Engineer: The surface our antibody Fv covers is a patch of helices, loops and short strands on a Matrin-type domain-containing protein from Aegilops tauschii subsp. strangulata.

The target is: SCQEFKCEICGNHSYWGRRAYERHFKEWRHQHGMRCLGIPNTKNFNEITSIKEATALWERIQAKQGQNKWRPDLEEEYEDKDGNIYNKKTYTDLQRQGLI

The starting Fv is: VH: QVQLVESGGGVVQPGGSLRLSCAASGFTSSDDYMHWVRQVPGKGLEWVAIINYDGYDKYYADSVQGRFTISRDNSKKTLFLRMNSLRAEDTAVYYCAKFKGYSPYLYYWGQGTLVTVSS VL: DIQMTQSPSTLSASVGDRVTITCRASQGILNLLAWYQQKPGKAPKLLIYKASTLQSGVPSRFSGSGSGTEFTLTITSLQPEDFATYYCQQVFGLPTFGQGTKVEIK

Modelled complex:
């Protein structure tokens, strides 16, 4: 009886009804999918369920901020809970101090 | 260093109940998701359940929905899995697991606790 | 659900051999794939994430490749400690694992 909404970012999971669909952008599956894409799950991405659209929007946002596209797969990285990237030495030092 | 230790496994008859615990130590943040993953002896891995840091967002595999309850007590750094209406197919080693940082891949695992459901 | 199919189920090899394990997804999962190693009586250990990125502390003889639906794990010079079962896992949606590949030393 409810309209079906699919979300590519959630691994093509279906949401039944408008309320469930609108809420899912803040729920685990969507947060996780955005985390997997390396894209922050901000309000800019509400109502976006297409990976291509999310990626394109993210690229435009980064370009407007004057930032080069970050390439985590080409650089050694250690990541904290806030998404900050450190080299191994810095990460280990901060973790030992309880700052991350 | 991060450590996860499961306990509470054992032998139970079909239809019975059991509560698993996972004691966590060695990390300074409790604001990430924690997971239960199970493995039938000699078989592959199956994700079971996930809970967010505050305990309100809980998600389950279809195979256990309505029968299992995940919960956590952050003051004791402990994760729980309450298993009701157990079936033979629930027989498995149960692991708790956690991401490292914001990476969405399971890096930290406990040693597992065996649950056997048999008559 | 996204199904992950591994091949072979069992693989016999000698120390020093080059070993390749394959994982196929039932739909495209980008590069959102992990490889785990599991030894008897032990928990799985994350080896590779994002299809090709080695986890810190994993020997360089392990490598991963692929994107979309086809992925491989390669061990370039098999060592005695590599005798284990290997699992792929997709993380694109509801996490699912392949059925495993047991690597036995012949």
């Amino acid at each position: 009886s409810c309209q079906e909404f699919k979300c590519e970012i959630c691994g093509n999971h279906s949401y039944w009804g408008r309320r469930a669909y609108e809420r899912h952008f803040k729920e685990w599956r969507h947060q996780h999918g955005m985390r997997c894409l390396g894209i922050p799950n901000t309000k800019n991405f509400n109502e976006i369920t297409s990976i291509k659209e999310a990626t394109a929007l993210w690229e435009r946002i980064q370009a407007k901020q004057g930032q080069n596209k970050w390439r985590p797969d080409l650089e050694e990285e250690y990541e904290d809970k806030d998404g900050n990237i450190y080299n191994k030495k810095t990460y280990t030092d901060l973790q030992r101090q309880g700052l991350i | 260093q991060v450590q996860l230790v499961e306990s509470g496994g054992g032998v139970v008859q079909p239809g019975g109940s059991l509560r698993l615990s996972c004691a966590a130590s060695g990390f300074t943040s409790s604001d990430d998701y924690m997971h239960w993953v199970r493995q039938v002896p000699g078989k592959g891995l199956e994700w079971v359940a996930i809970i967010n840091y505050d305990g309100y967002d809980k998600y389950y595999a279809d195979s256990v929905q309505g029968r299992f309850t995940i919960s956590r007590d952050n003051s004791k750094k402990t994760l729980f899995l309450r298993m009701n209406s157990l079936r033979a197919e629930d027989t498995a080693v149960y692991y708790c697991a956690k991401f490292k940082g914001y990476s969405p891949y399971l890096y930290y695992w406990g040693q597992g606790t065996l649950v056997t459901v048999s008559s | 659900d996204i199904q992950m199919t591994q091949s072979p189920s069992t693989l016999s090899a000698s120390v020093g051999d080059r070993v390749t394990i394959t994982c196929r997804a039932s739909q495209g999962i980008l590069n959102l794939l992990a490889w785990y190693q599991q030894k008897p009586g032990k928990a799985p250990k994350l080896l590779i994430y994002k299809a090709s990125t080695l986890q810190s502390g994993v020997p360089s003889r392990f490598s991963g490749s692929g994107s979309g639906t086809e992925f491989t794990l390669t061990i370039t010079s098999l060592q005695p400690e590599d005798f284990a079962t290997y699992y792929c896992q997709q993380v694109f949606g509801l996490p699912t694992f392949g059925q495993g590949t047991k690597v036995e030393i012949k």

Analyst: Every structure here is computed, and every effect on binding is predicted from those modelled interfaces rather than measured. Numbering is sequential along each chain; residues without a heavy-chain or light-chain label are the target's. Each candidate is built on and compared with the reference, the best design so far.

Engineer: Take heavy-chain D31->Q/Y33->W with light-chain Y49->R. The aspartate forms a salt bridge with K81, heavy-chain Y33 lies against W28 and hydrogen-bonds to Q31, and light-chain Y49 has no stable partner. Is that a gain or a loss for binding?

Analyst: A large predicted loss. No reliable pose emerges, so contacts cannot show which mutation is responsible.

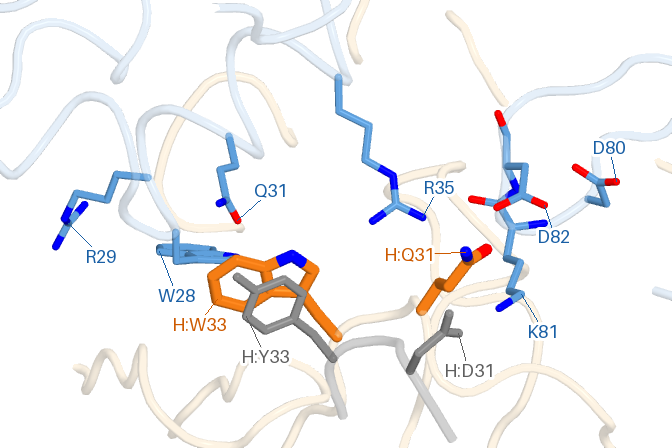
Heavy-chain D31->Q/Y33->W overlaid on the earlier pose, with old side chains gray, new ones orange and target residues, including W28, Q31 and K81, blue. Here and below, any dashes link polar atoms that lie close in one sampled model; the description keeps to bonds found in a majority of the models.

Engineer: Does heavy-chain P104->T with light-chain L30->I/G93->D outperform the reference? The proline rests on R35 and C36, the leucine meets I51, and the glycine grazes C10 and H32.

Analyst: No, it is predicted to underperform badly, without a convincing placement. Losing proline's rigidity may loosen CDR-H3, though that mutation isn't isolated.

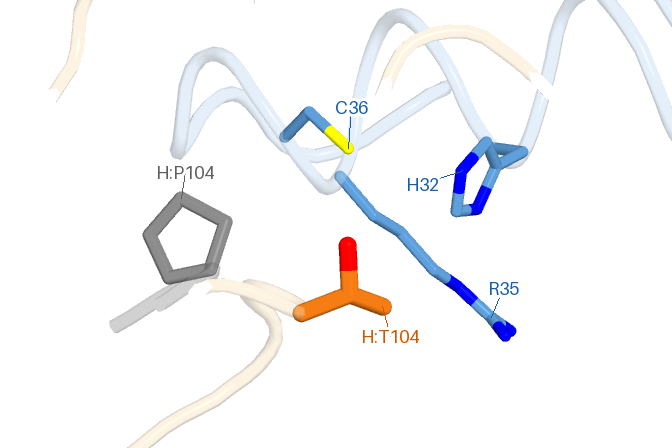
Heavy-chain P104->T beside target H32, R35 and C36.

Engineer: What does heavy-chain K100->R with light-chain F92->W/L94->S do to affinity? The lysine has no regular partner, the phenylalanine covers G11 and I51, and the leucine brushes R29.

Analyst: It raises predicted affinity, and this becomes the reference. The pose shifts and the arginine forms a salt bridge with E77. The tryptophan keeps G11 and I51 and hydrogen-bonds to the I9 backbone, which phenylalanine's ring cannot do. The serine is unengaged, and light-chain V91 leaves C36. Either new bond could explain the gain.

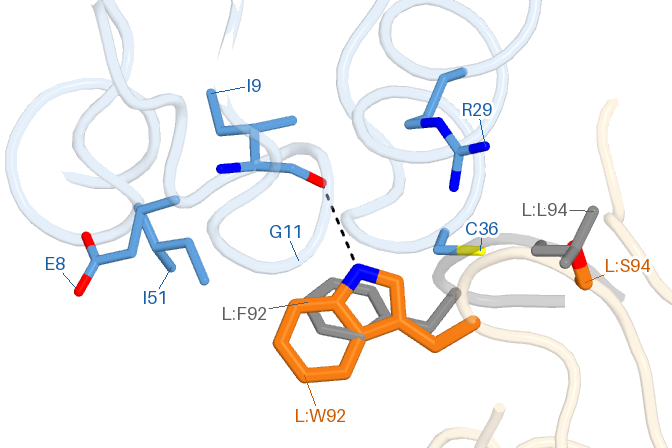
Light-chain F92->W/L94->S with target I9, G11, R29 and I51.

Engineer: What happens with heavy-chain D32->Q/R100->H/Y102->K? The aspartate pairs with R35 and the arginine with E77. The tyrosine nestles against R35, G38, I39 and W70, with hydrogen bonds to R35 and I39.

Analyst: Predicted binding weakens. In a shifted pose both salt bridges vanish, although histidine still touches E77. Lysine keeps only the backbone bond to R35, so lost aromatic packing may also contribute.

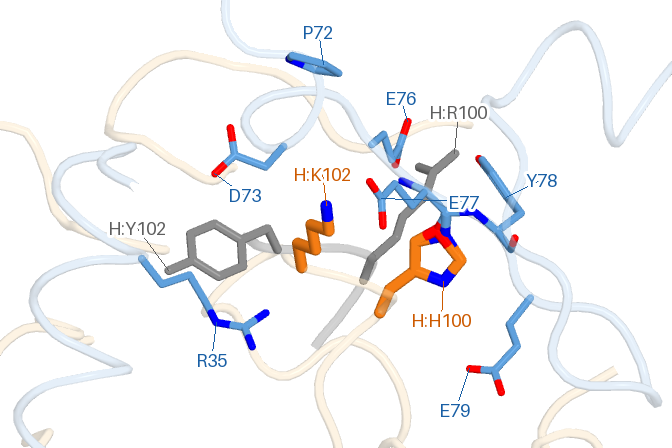
Heavy-chain R100->H/Y102->K near target R35, P72 and E77.

Engineer: Is heavy-chain R100->N with light-chain L32->Q/W92->R a gain or a loss? The old residues engage E77, C36 and the I9, G11 and I51 patch, respectively.

Analyst: A large computed loss, with no dependable pose. Putting polar side chains against largely nonpolar surface is a plausible cause, as is removing the salt bridge.

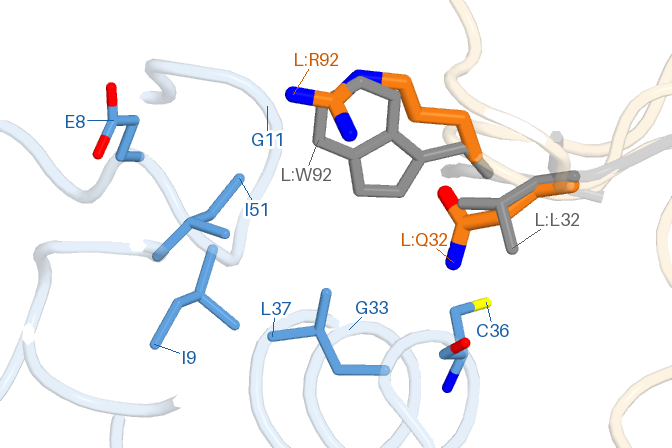
Light-chain L32->Q/W92->R overlaid on the earlier pose near target I9, C36 and I51.

Engineer: Does heavy-chain D32->A/Y59->S beat the reference? The aspartate bridges to R35, while the tyrosine only skims W28 and R29.

Analyst: No, they are predicted to perform alike. Alanine sits idle and serine meets W28. As the pose moves, heavy-chain Y102 gains backbone bonds to P72 and E75 while light-chain W92 loses its I9 bond, so the changes may cancel.

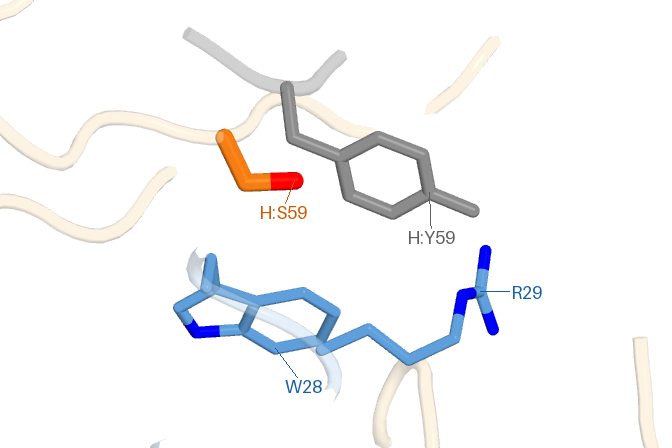
Heavy-chain Y59->S beside target W28 and R29.

Engineer: What does heavy-chain Y102->V/S103->Y do to affinity? The tyrosine lies among R35, G38, I39 and W70; the serine hardly reaches R35.

Analyst: It reduces modelled affinity. In the shifted pose, valine reaches P72 but loses I39, and the new tyrosine touches G38, P72 and D73. Light-chain W92 loses its I9 bond too. Apparently a neighboring ring cannot replace the original.

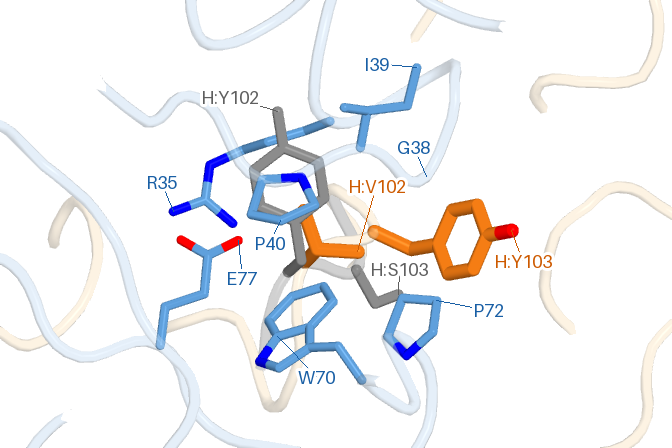
Heavy-chain Y102->V/S103->Y with target R35, G38, I39, W70 and P72.

Engineer: What happens if we choose heavy-chain F99->W with light-chain L32->I? The phenylalanine presses on H32 and R35, and the leucine on C36.

Analyst: Expected binding gets much weaker, and the placement is uncertain. These sites may be sensitive to bulk or branching, but the effects cannot be separated.

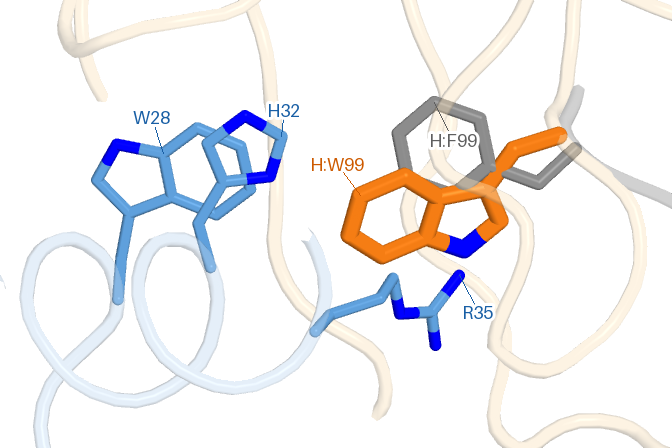
Heavy-chain F99->W overlaid on the earlier pose near target W28, H32 and R35.

Engineer: Heavy-chain I50->W/Y108->R replaces an isoleucine against W28 and a tyrosine hydrogen-bonded to E77. Gain or loss?

Analyst: A steep predicted loss, with no trustworthy pose to inspect. Tryptophan might crowd W28, but that is conjecture.

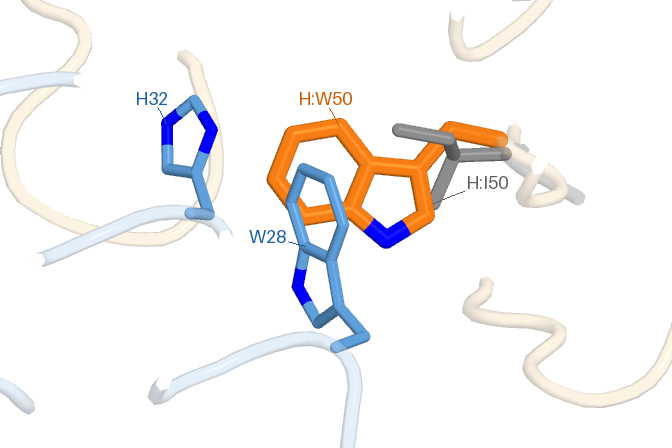
Heavy-chain I50->W overlaid on the earlier pose beside target W28 and H32.

Engineer: Does heavy-chain G26->T/Y108->W outperform the reference? The glycine grazes N84 and I85, and the tyrosine has that E77 bond.

Analyst: No, predicted binding is about equal. Neither new residue holds a contact, and heavy-chain D32 loses its bridge to R35, suggesting these interactions are dispensable.

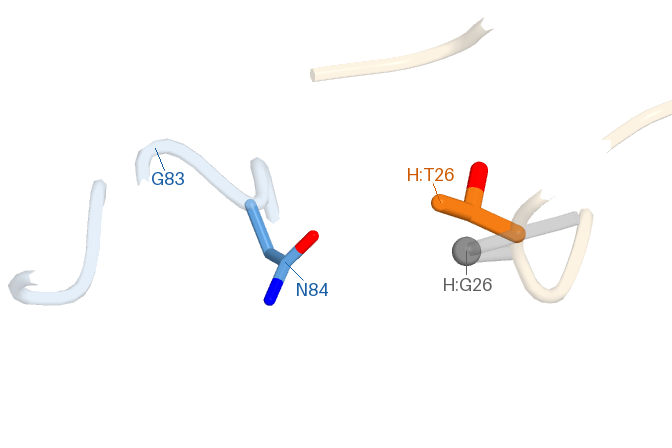
Heavy-chain G26->T near target G83 and N84.

Engineer: How does heavy-chain Y102->F with light-chain W92->T/G93->S affect affinity? The tyrosine and tryptophan combine packing with bonds to the I39 and I9 backbones, respectively. The glycine brushes W28 and H32.

Analyst: It sharply reduces computed affinity and leaves the pose unresolved. Losing the tyrosine hydroxyl and the tryptophan ring could weaken both footholds, though neither is tested alone.

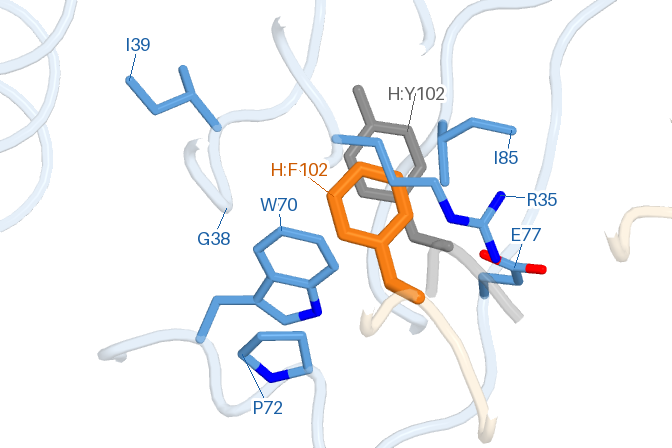
Heavy-chain Y102->F among target R35, I39, W70 and P72.

Engineer: What happens with heavy-chain D32->N and light-chain G93->V? The aspartate pairs with R35, and the glycine lightly touches W28 and H32.

Analyst: Predicted binding improves, making this the reference. The pose shifts, asparagine hydrogen-bonds to E76, and valine skims C10 and G11. Heavy-chain Y102 trades its R35 backbone bond for bonds to P72 and E75 and packing against E77, while heavy-chain Y33 loses its Q31 bond. A neutral amide may suit this acidic loop better than aspartate, though valine could share the credit.

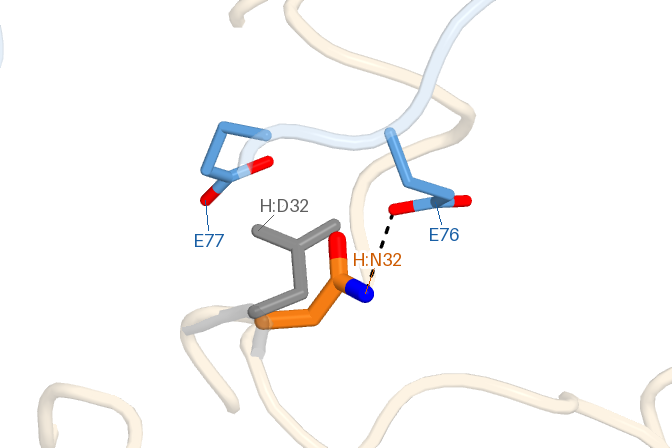
Heavy-chain D32->N beside target E76 and E77.

Engineer: Is heavy-chain S29->F/D31->N/Y53->D a gain or a loss? The serine grazes Y78, the aspartate brushes E77 through E79, and the tyrosine has no lasting contact.

Analyst: A wash, by prediction. Of the new residues, only asparagine reaches the target, faintly, at E77. Heavy-chain Y33 and Y102 regain their bonds to Q31 and R35, but the I85 contact goes. The mutated positions seem peripheral.

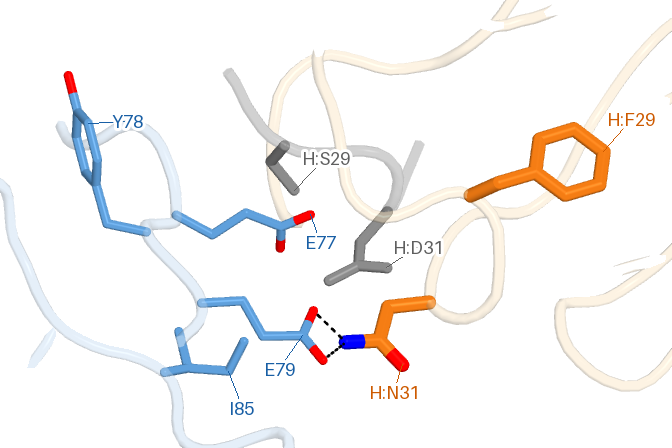
Heavy-chain S29->F/D31->N near target E77, Y78 and E79.

Engineer: Does heavy-chain D31->N/Y53->D alone beat the reference? Again, the aspartate is marginally engaged and the tyrosine is free.

Analyst: No, modelled binding is similar. Asparagine skims R35 and E77, the same bonds return, and heavy-chain S103 meets D73. Omitting the phenylalanine apparently matters little.

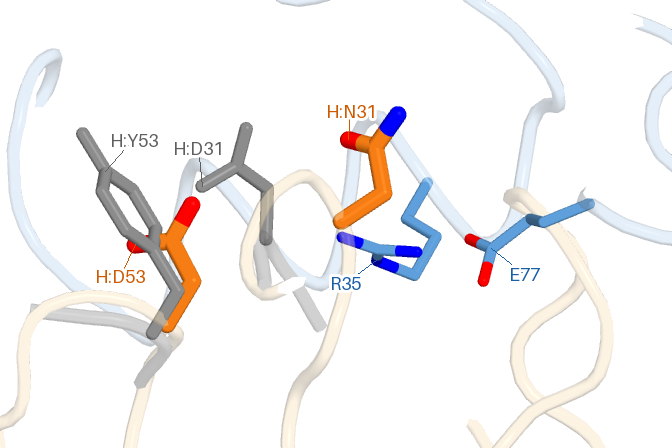
Heavy-chain D31->N/Y53->D with target R35 and E77.

Engineer: What does heavy-chain Y59->L/Y102->L do to affinity? The first tyrosine leans on W28 and bonds to its backbone. The second contacts R35, G38 through P40, W70, P72, E75, E77 and I85.

Analyst: It lowers predicted affinity. Heavy-chain L59 keeps the W28 packing, and heavy-chain D57 takes over the hydrogen bond. Heavy-chain L102 still reaches R35, W70, P72 and E77 but abandons G38 through P40. Leucine is shorter and lacks a hydroxyl for the I39 backbone, a likely cause, though the mutations come together.

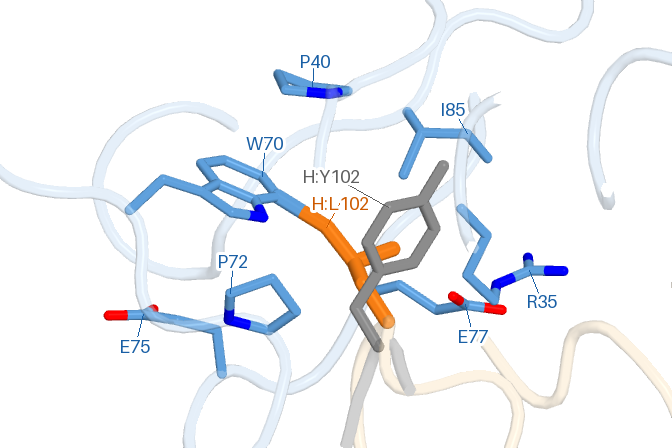
Heavy-chain Y102->L among target R35, P40, W70, P72 and E77.

Engineer: What happens with heavy-chain N32->D/Y53->D and light-chain W92->F? The asparagine bonds to E76, the tyrosine is free, and the tryptophan bonds to I9 while covering G11, C36 and I51.

Analyst: Computed binding gets far weaker. The pose shifts, heavy-chain D32 pairs with R35 again, and heavy-chain Y102 loses P40 and its bonds to P72 and E75. Phenylalanine touches I9 and G11 without hydrogen bonding. Since heavy-chain Y53->D is tolerated in earlier candidates, one or both reversions probably account for this.

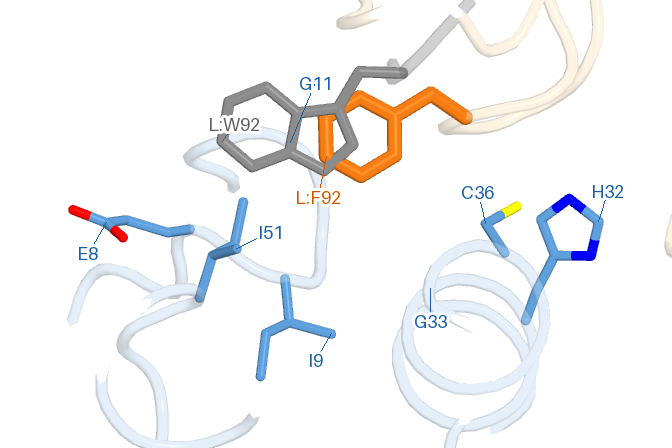
Light-chain W92->F beside target I9, G11, C36 and I51.

Engineer: Is heavy-chain S29->G/N32->S with light-chain L30->T a gain or a loss? The serine brushes Y78, the asparagine holds E76, and the leucine just reaches I51.

Analyst: A large predicted loss. None of the replacements keeps a stable contact, and light-chain W92 comes off I51. Serine may be too short to reach E76, and the leucine may help position the tryptophan.

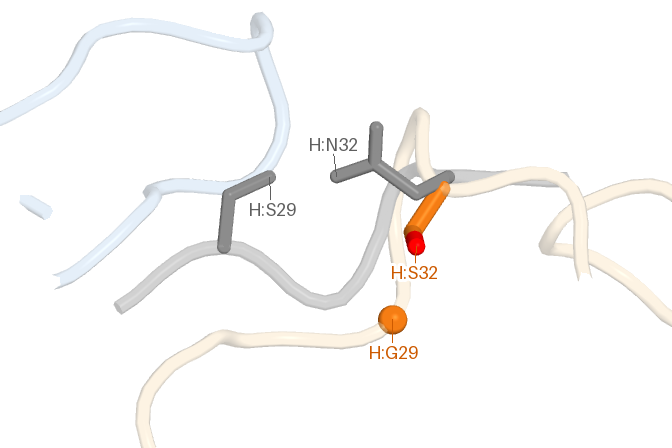
Heavy-chain S29->G/N32->S, with no target residue close enough to draw.

Engineer: Does heavy-chain Y53->D with light-chain L32->F outperform the reference? The tyrosine has no partner, and the leucine rests on C36.

Analyst: No, they are predicted to bind alike. Phenylalanine keeps C36 and adds L37, while heavy-chain Y102 regains its R35 bond but loses E75 and I85. These exchanges may balance.

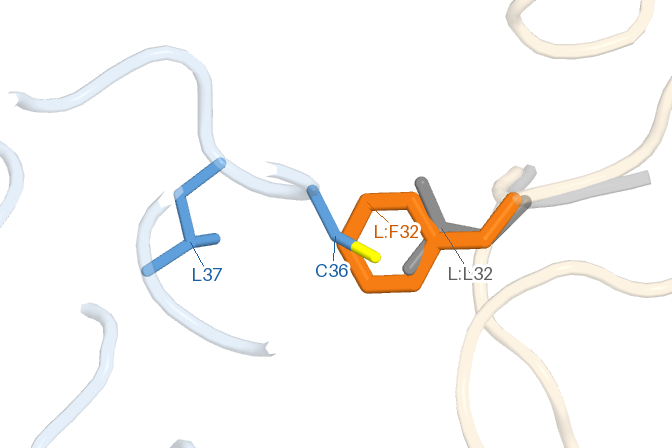
Light-chain L32->F against target C36 and L37.

Engineer: Which design comes out best overall?

Analyst: The one carrying heavy-chain D32->N/K100->R and light-chain F92->W/G93->V/L94->S. It is predicted to bind far better than the start, with moderate confidence in its interface.

Its sequence is: VH: QVQLVESGGGVVQPGGSLRLSCAASGFTSSDNYMHWVRQVPGKGLEWVAIINYDGYDKYYADSVQGRFTISRDNSKKTLFLRMNSLRAEDTAVYYCAKFRGYSPYLYYWGQGTLVTVSS VL: DIQMTQSPSTLSASVGDRVTITCRASQGILNLLAWYQQKPGKAPKLLIYKASTLQSGVPSRFSGSGSGTEFTLTITSLQPEDFATYYCQQVWVSPTFGQGTKVEIK

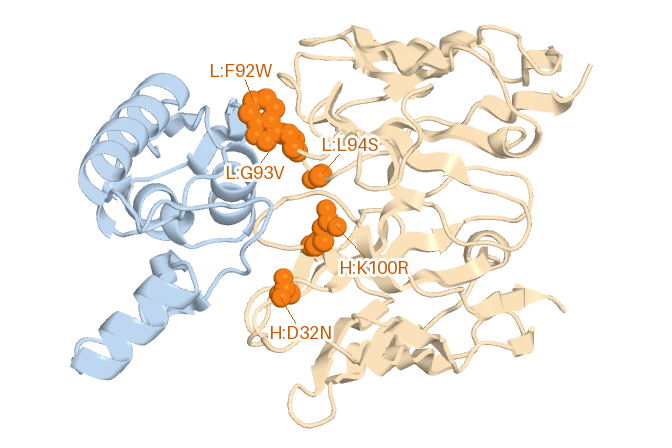
The whole final complex, with the target pale blue, the binder pale orange and side chains that differ from the start as orange spheres.

Engineer: So what does this target want from a binder?

Analyst: The predictions favor aromatics that both pack and hydrogen-bond to its backbone: heavy-chain Y102 between the I39 and P72 loops, and light-chain W92 by I9, G11 and I51. Beside the acidic loop, they favor the combinations that bring in neutral heavy-chain N32 and basic heavy-chain R100, although the arginine's salt bridge is not among the final contacts.

The helical surface takes nonpolar and aromatic packing: heavy-chain Y33, I50 and Y59 around W28, heavy-chain F99 and P104 on R35, and leucine or phenylalanine at light-chain position 32 on C36. Heavy-chain positions 26, 31 and 53 appear tolerant.

The predictions disfavor candidates that replace heavy-chain Y102, heavy-chain P104 or light-chain W92, or put tryptophan at heavy-chain 33, 50 or 99. Because the mutations come in groups, each single-position preference remains an inference.